The target is a DUF11 domain-containing protein from Rhodococcus sp. WMMA185.

Target sequence: MVATGLTTSVGAGVAGAETCPQSANATKSAALNKIYSYDRRVTAKQVAAGTEVTYETIVSTNRGVPYLHSVTEYPPEGFGPPVEATVTRRVGVSGLETDPFQAQPQNPGYKVAGSWSINDAHPVTVRMTYLVPEDIPVGTEVTSGGIKTSGTLNIGNDLTDALNVCFTVRGANPGEVVTGSLEDGGLGSSDGQLSSTDSVSDILGDTLTRFFENLS

Starting minibinder sequence: SLEQLIDLIQYFLMNGKQEEVRRLIMKEARKVFGKSKDPKITKEYLKAINSLIDDLFRDFEKNKDDPEKVRKIIYYFLSEVTDVVKEFLALQ

A model of the two together, with the target as the first chain:
């Protein structure tokens, strides 16, 4: 297999396609000179079969305030669902907070969803952790699939053929134990919709007009 | 005043008038973003405001039994709208 999933970054570097790249980057231009970056890595270059491996995806912007609505990640073939998924993102007026999220199967892939603002100081980071299958031989190069994003201001991107990152299976170290973790997370709500009120709507409309005019 | 706007939005949400809130906000958003000469930019910014409105409605439904938290959610929403509008105006 030729080196696949390697997405060239715009940064300078010594040339050469790796067959098992630990990290990859993609960029996307958007309106008003925005540039979005999608950075992915496997957090360890070598991982023992039967132990945990974590994939980290960082979505960022140089300017503007897009909202990221979802990240779908495609683990290596044969991997089960993640044992843990977390999202680090801006919460309210606070800085970045890390919380567990439920990874929803997409057949294929696993999605975390929400509504997460991104600005030049506050990226979103998704981490998904998997158990490496026990039957993969030492020395095997294990390559992930890519990702898919959705959101506002063109932050959504189909990178399923890019951002493929790789680790090599190593022998287990003495004392290593297989650990799993269970996390519950999620956001749920339901909506109702009903009728209008004309005179109060005029007051709201006028108040909104003044609000927006004060922003100009 | 900002407090009046928060009161009005809260009143509409508590009375199940989410789509009227959306309509009125989008009317104002169209006036602002329609100033762009590129309709693709206008469309992208309108979609951003709609997304923020969706977030407001979701957060409201999760917290509607706590009026103080609802007011904070509405305040945050207005700050998000402010950020998007100021971005558009600054980057033109």
């Amino acid at each position: 297999m030729v080196a696949t999933g390697l997405t060239t970054s715009v940064g300078a570097g010594v040339a050469g396609a790796e067959t098992c790249p630990q990290s990859a980057n993609a960029t996307k231009s958007a309106a008003l000179n925005k540039i979005y970056s999608y950075d992915r890595r496997v957090t360890a270059k070598q991982v023992a079969a039967g132990t945990e491996v974590t994939y980290e995806t960082i979505v960022s912007t140089n300017r503007g305030v897009p909202y990221l609505h979802s990240v779908t990640e495609y683990p290596p073939e044969g991997f089960g669902p993640p044992v843990e998924a977390t999202v680090t993102r801006r919460v309210g007026v606070s800085g970045l907070e890390t919380d567990p999220f439920q990874a929803q199967p997409q057949n294929p892939g696993y999605k975390v969803a929400g509504s997460w603002s991104i600005n030049d100081a506050h990226p979103v980071t998704v981490r998904m952790t998997y158990l490496v299958p026990e039957d993969i031989p030492v020395g095997t190069e294990v390559t992930s699939g890519g990702i898919k994003t959705s959101g506002t201001l063109n932050i959504g991107n189909d990178l399923t053929d890019a951002l493929n990152v790789c680790f090599t299976v190593r022998g287990a170290n003495p004392g290593e134990v297989v650990t799993g973790s269970l996390e519950d997370g999620g956001l749920g709500s339901s909506d109702g919709q009903l009728s209008s009120t004309d005179s109060v709507s005029d007051i709201l409309g006028d108040t909104l007009t003044r609000f927006f005019e004060n922003l100009s | 005043s900002l407090e009046q706007l928060i009161d009005l939005i809260q009143y509409f949400l508590m009375n199940g008038k989410q789509e009227e809130v959306r309509r009125l906000i989008m009317k104002e958003a169209r006036k602002v973003f329609g100033k762009s000469k590129d309709p693709k930019i206008t469309k992208e910014y309108l979609k951003a405001i709609n997304s923020l409105i969706d977030d407001l409605f979701r957060d409201f439904e999760k917290n509607k039994d706590d009026p103080e938290k609802v007011r904070k959610i509405i305040y945050y929403f207005l700050s998000e709208v402010t950020d998007v509008v100021k971005e558009f105006l600054a980057l033109q």

All structures and binding outcomes here are computed predictions, with no experimental measurements behind them.

## Trial 1

Is binding predicted to be better after L5A+L8V+E20V, or not?

Result: Not. It is predicted to be worse. The edits shorten two leucines in the binder's helix 1 and remove a charge from helix 2. Neither the starting design nor this variant settles into a reliable pose, so contacts cannot explain the difference. The starting design remains the incumbent, the best so far.

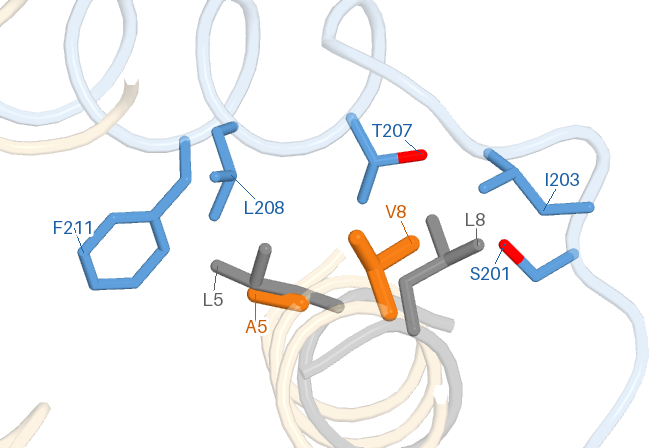
Binder edits L5A and L8V near target I203, T207, L208 and F211, with old side chains gray, new ones orange and target residues blue. Here and below, any dashes link polar atoms that lie close in one sampled model; only those that persist from model to model count as bonds in the text.

## Trial 2

Weaker or stronger: the binder with E44W?

Result: Much stronger, by prediction. A well-defined pose appears, with the new tryptophan on helix 3 resting against target H69, G151 and T152. Its broad ring may help seat this version of the binder, though there is no dependable earlier pose for comparison. The E44W design becomes the incumbent.

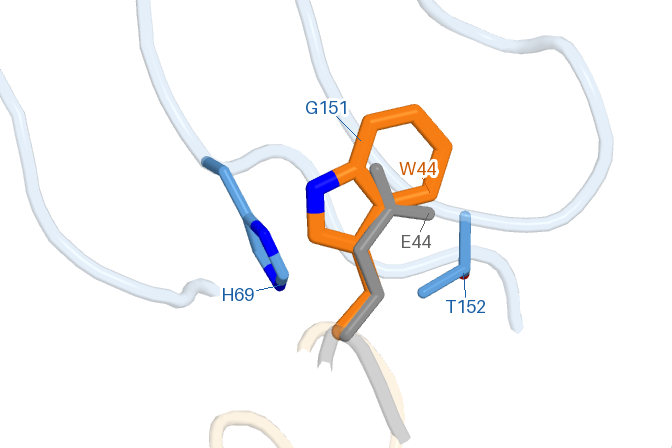
Binder edit E44W with target H69, G151 and T152.

## Trial 3

What does S51N do to the modelled strength of the complex?

Result: Weakens it greatly. In the incumbent, S51 on helix 3 sits against target S115 and hydrogen-bonds to its backbone. With asparagine, the binder cannot be placed reliably. Asparagine is also polar, but it is larger and probably fits this close approach poorly. S51 stays.

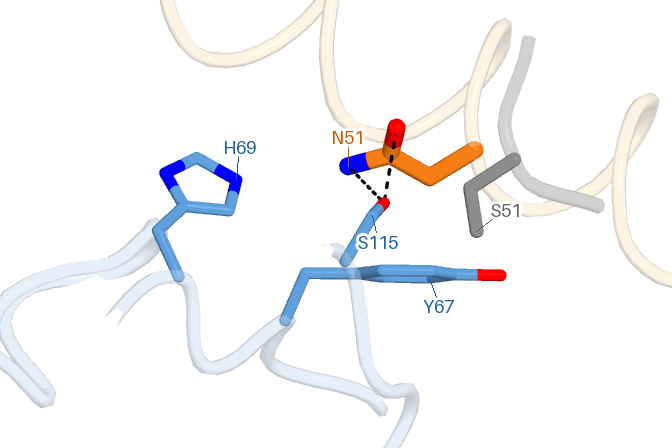
Binder edit S51N with target Y67, H69 and S115.

## Trial 4

If we swap in the M14N+Q18H variant, does the binder hold onto the target any differently?

Result: Yes, it is predicted to lose much of its hold. Neither M14 in helix 1 nor Q18 in helix 2 touches the target consistently, yet the pose becomes uncertain. The contacts offer no explanation, and both edits are dropped.

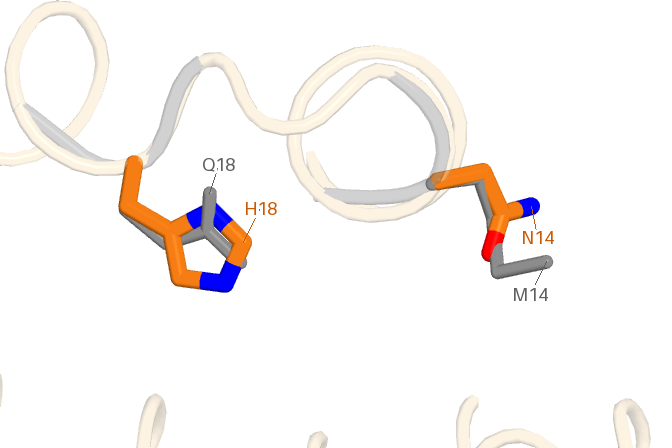
Binder edits M14N and Q18H, with no target residue near enough to draw.

## Trial 5

Is binding better after F12H, or not?

Result: Not. The prediction is far worse. F12 on helix 1 lies against V200, S201 and L204, a largely nonpolar patch of target helix. With the smaller, more polar histidine, no clear pose remains, suggesting that this incumbent relies on the phenylalanine's packing. The incumbent is unchanged.

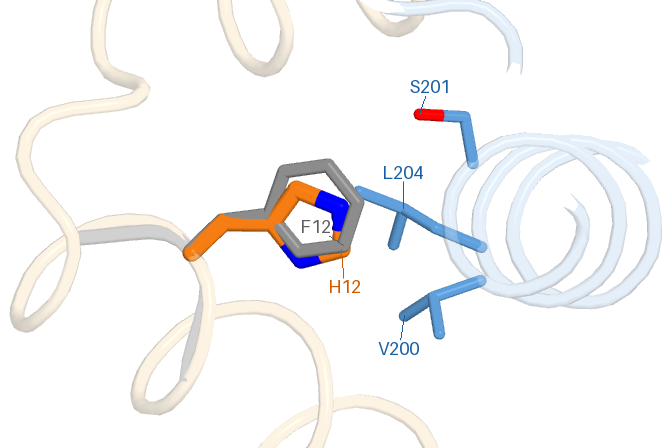
Binder edit F12H with target V200, S201 and L204.

## Trial 6

Weaker or stronger: the binder with F12H+S51N?

Result: Far weaker in the model. The edits disturb both the helix 1 contact with target V200, S201 and L204 and the helix 3 hydrogen bond to target S115. Each alone leaves this incumbent without a dependable pose, and neither compensates for the other. The pair is set aside.

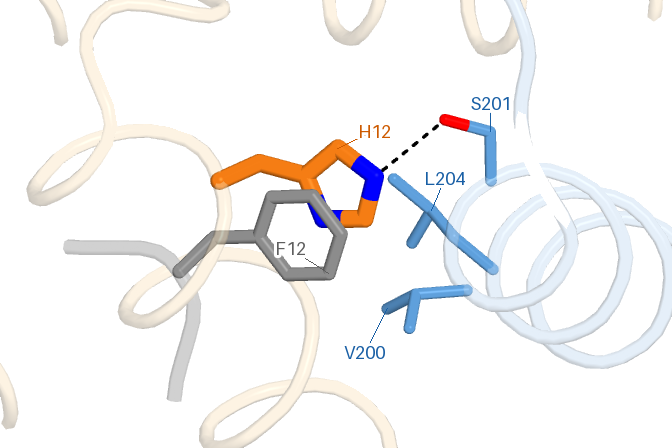
The F12H edit of this variant, with target V200, S201 and L204.

## Trial 7

What does F12Q+E87Q do to the strength of the complex?

Result: Weakens it sharply, by prediction. Binder Q12 keeps only target V200 from the patch that F12 covers. In the incumbent, E87 on helix 4 forms a salt bridge with target K34, hydrogen-bonds to the V65 backbone and touches G64 and L153. Neutral Q87 makes no lasting contact.

The pose also shifts, and binder K47 loses target H69, G114 and S115. Either edit could be responsible, and neither is kept.

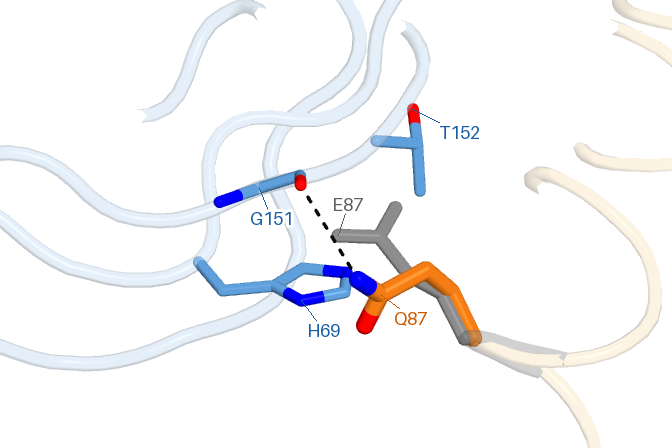
Binder edit E87Q with target H69, G151 and T152.

## Trial 8

If we swap in I9V+A48Y+K62F, does the binder hold on any differently?

Result: Yes, its predicted hold is much poorer, and the pose is unresolved. In the incumbent, I9 on helix 1 only grazes target L204. On helix 3, A48 sits against target Y67 and K62 forms a salt bridge with target E97. Tyrosine may crowd the first of these sites, and phenylalanine cannot supply the charge for the second, but the effects cannot be separated here. The incumbent stands.

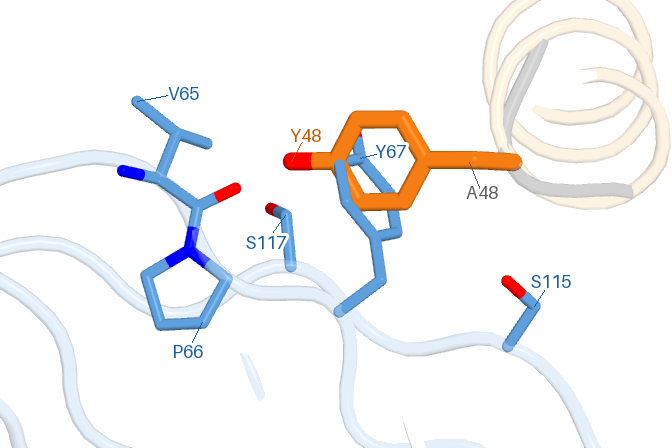
Binder edit A48Y with target V65, P66, Y67, S115 and S117.

## Trial 9

Is binding better after D55N+R58K, or not?

Result: Not. It is computed to be much worse, with no trustworthy pose. Both helix 3 residues normally touch target V91. Binder D55 pairs with target R89, while binder R58, though near that same positive charge, forms salt bridges with target E97 and D99.

Asparagine removes the negative charge, and lysine lacks arginine's broad hydrogen-bonding tip. This network may tolerate little change, though either edit could account for the loss. Both are discarded.

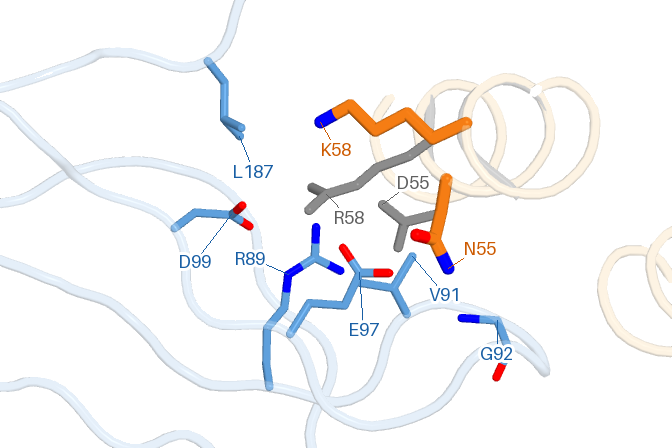
Binder edits D55N and R58K with target R89, V91, E97 and D99.

## Trial 10

Weaker or stronger: the binder with L52M+K72A+I73A?

Result: Stronger, the model predicts. M52 on helix 3 meets target Y67, as the leucine does. On helix 4, position 72 brushes target V93 before and after, while shortening I73 leaves only a glancing contact with V93.

Elsewhere, binder Y76 leaves target V93, binder D59 gains it, and binder E80 forms a hydrogen bond to target Y67. Smaller side chains may let the V93 loop settle differently, but no single edit can be credited. All three enter the new incumbent.

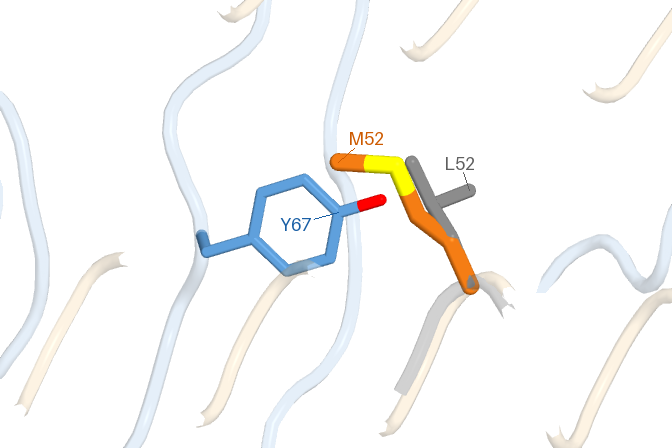
Binder edit L52M with target Y67.

## Trial 11

What does E87H do to the strength of the complex?

Result: Weakens it considerably in the prediction. Histidine still touches target L153 but gives up the K34 salt bridge, the V65 backbone hydrogen bond and the G64 contact. Binder W44 also loses target G151 and T152, and binder L91 loses target L32, with some new contacts forming elsewhere. This lone edit suggests that the negative charge at 87 helps anchor helix 4. E87 stays.

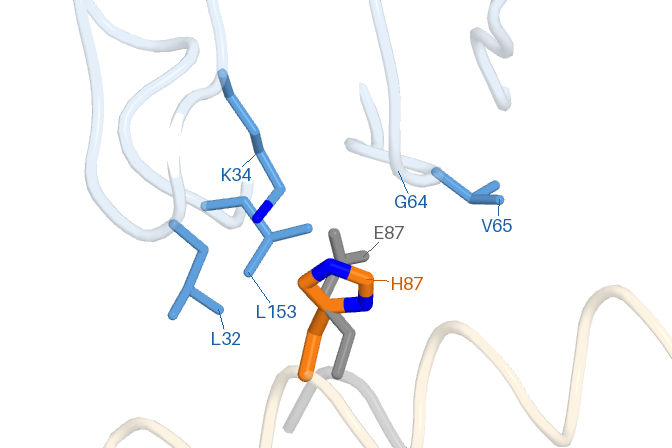
Binder edit E87H with target L32, K34, G64, V65 and L153.

## Trial 12

If we swap in D54I+A73P, does the binder hold on any differently?

Result: Yes, it is expected to lose hold badly, and it no longer docks convincingly. D54 on helix 3 has no regular target partner, and A73 only skims target V93, so direct contacts explain little. Proline lacks the backbone NH that a helix uses for hydrogen bonding and may distort helix 4, though D54I could also contribute. Neither edit is kept.

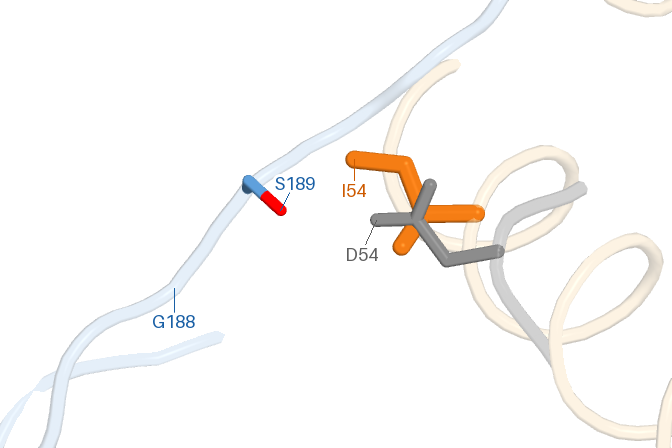
Binder edit D54I with target G188 and S189.

## Trial 13

Is binding better after F12H+W44D, or not?

Result: Better, yes, as predicted. Binder H12 keeps target V200 and L204 and now hydrogen-bonds to S201, which binder E20 also reaches. Binder D44 retains target H69 but releases G151 and T152, so a large ring is not essential here.

F12H alone is harmful in trial 5, but this design also carries W44D and the trial 10 edits. Histidine's value therefore seems to depend on its background, and neither new edit can claim the gain. Together they make the new incumbent.

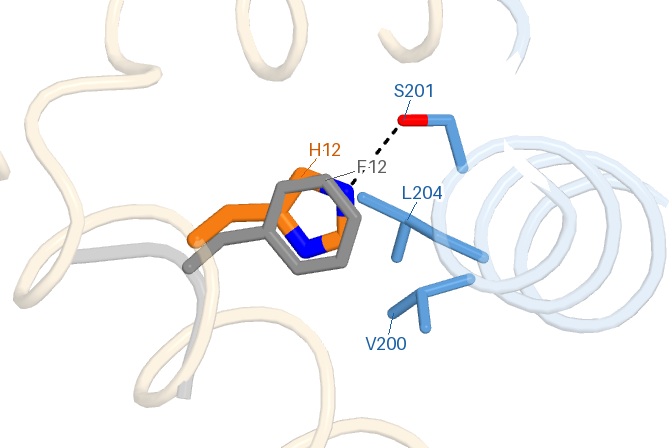
The F12H edit of this variant, with target V200, S201 and L204.

## Trial 14

Weaker or stronger: the binder with A48L?

Result: Predicted to be much weaker. Leucine keeps alanine's contact with target Y67 and extends to T152 and L153, but its neighbors are rearranged. Binder D44 trades target H69 for T152 and L153, binder Y45 loses T152, and binder K47 loses its hydrogen bond to the G114 backbone. The added bulk probably displaces helix 3, which would also fit the A48Y variant in trial 8. A48 stays.

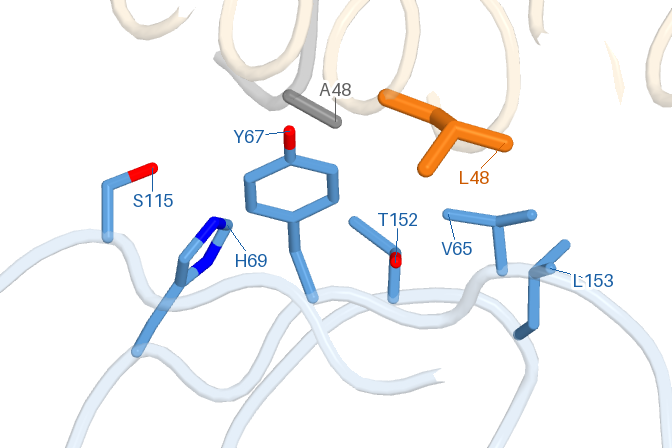
Binder edit A48L with target Y67, H69, T152 and L153.

## Trial 15

What does Y76I+E87V do to the strength of the complex?

Result: Weakens it greatly, according to the model. On helix 4, I76 keeps target G92 but loses the tyrosine's contact with R90. Binder V87 touches only target L153, and cannot make the salt bridge or backbone hydrogen bond. Binder E80 also loses target V65 and Y67. The outcome fits a need for an acid at 87, although Y76I may share the blame. Both edits are dropped.

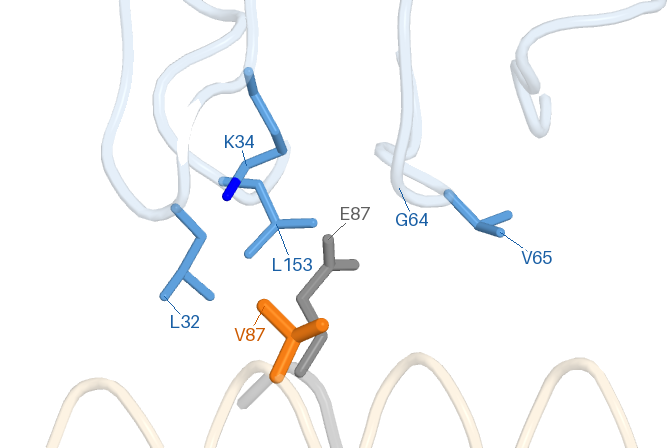
Binder edit E87V with target L32, K34, G64, V65 and L153.

## Trial 16

If we swap in E87D, does the binder hold on any differently?

Result: Not really; predicted binding is about the same. The shorter aspartate loses target G64 but preserves the K34 salt bridge, the V65 backbone hydrogen bond and the L153 contact. Binder D83 and V84 pick up target V65 and Y67, respectively. Set beside glutamine, histidine and valine, this suggests that the carboxylate matters more than side-chain length. With no clear gain, the incumbent keeps E87.

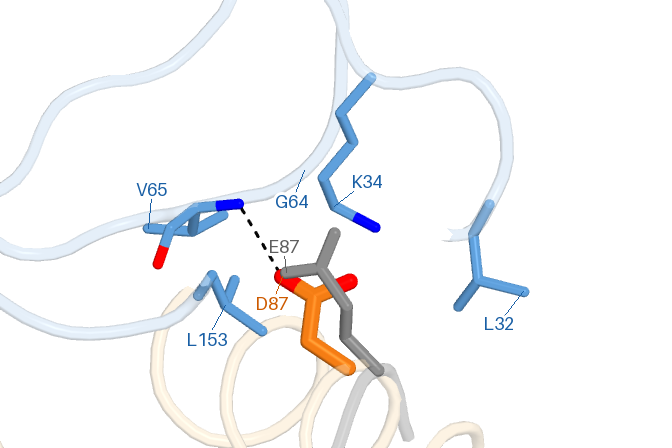
Binder edit E87D with target L32, K34, G64, V65 and L153.

## Trial 17

Is binding better after R58Y+Y76K, or not?

Result: Not. It is predicted to be far worse. Binder Y58 touches target V91 and G92 but forfeits the salt bridges to E97 and D99. Binder K76 reaches target V93, yet puts a positive charge near R90, where the tyrosine packs.

Binder D55 also loses its salt bridge to target R89, while binder E80 gains one to R90. Poorer charge matching is a plausible cause, with the share of each edit unknown. The incumbent stands.

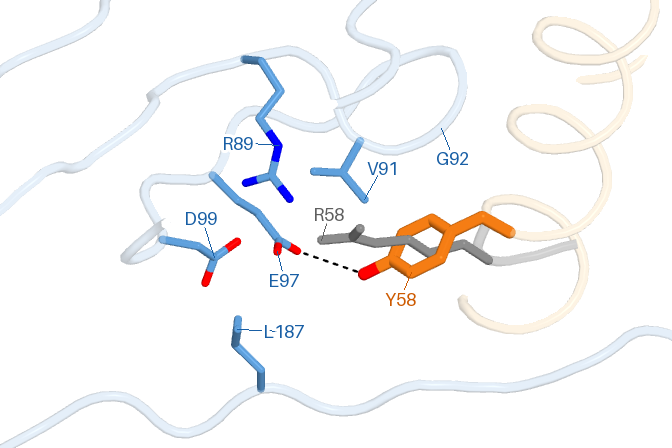
Binder edit R58Y with target R89, V91, G92, E97 and D99.

## The resulting design

The best design is the trial 13 incumbent, which differs from the start by F12H+E44D+L52M+K72A+I73A. It has a well-defined modelled interface and is predicted to bind far better than the starting design.

Final sequence: SLEQLIDLIQYHLMNGKQEEVRRLIMKEARKVFGKSKDPKITKDYLKAINSMIDDLFRDFEKNKDDPEKVRAAIYYFLSEVTDVVKEFLALQ

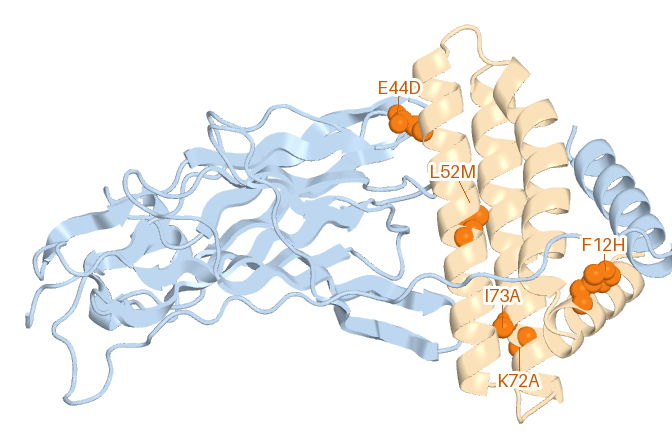
The whole final complex, with the target pale blue, the binder pale orange and side chains that differ from the start as orange spheres.

## What the predictions favor

Along the target's helical stretch from V200 to L215, the model places mostly nonpolar binder residues, including L5, L8, L24, I25, L78, V81 and V85, though none is tested alone. Binder position 12 takes a ring, phenylalanine or histidine depending on the background.

Near target Y67 and S115, the predictions favor small side chains, alanine at binder 48 and serine at 51, with leucine or methionine at 52. Binder 44, beside target H69, can be tryptophan or aspartate in the right setting.

They also favor matched charges: an acid at binder 87 for target K34 and, on evidence from combined edits, D55 for target R89, R58 for target E97 and D99, and K62 for target E97. Binder Y76 appears suited to target R90 and G92.

The changes to avoid are extra bulk at binder 48 or 51 and loss of the acid at 87, and probably also disruption of the helix 3 salt bridges, a positive charge at 76 or a proline within helix 4.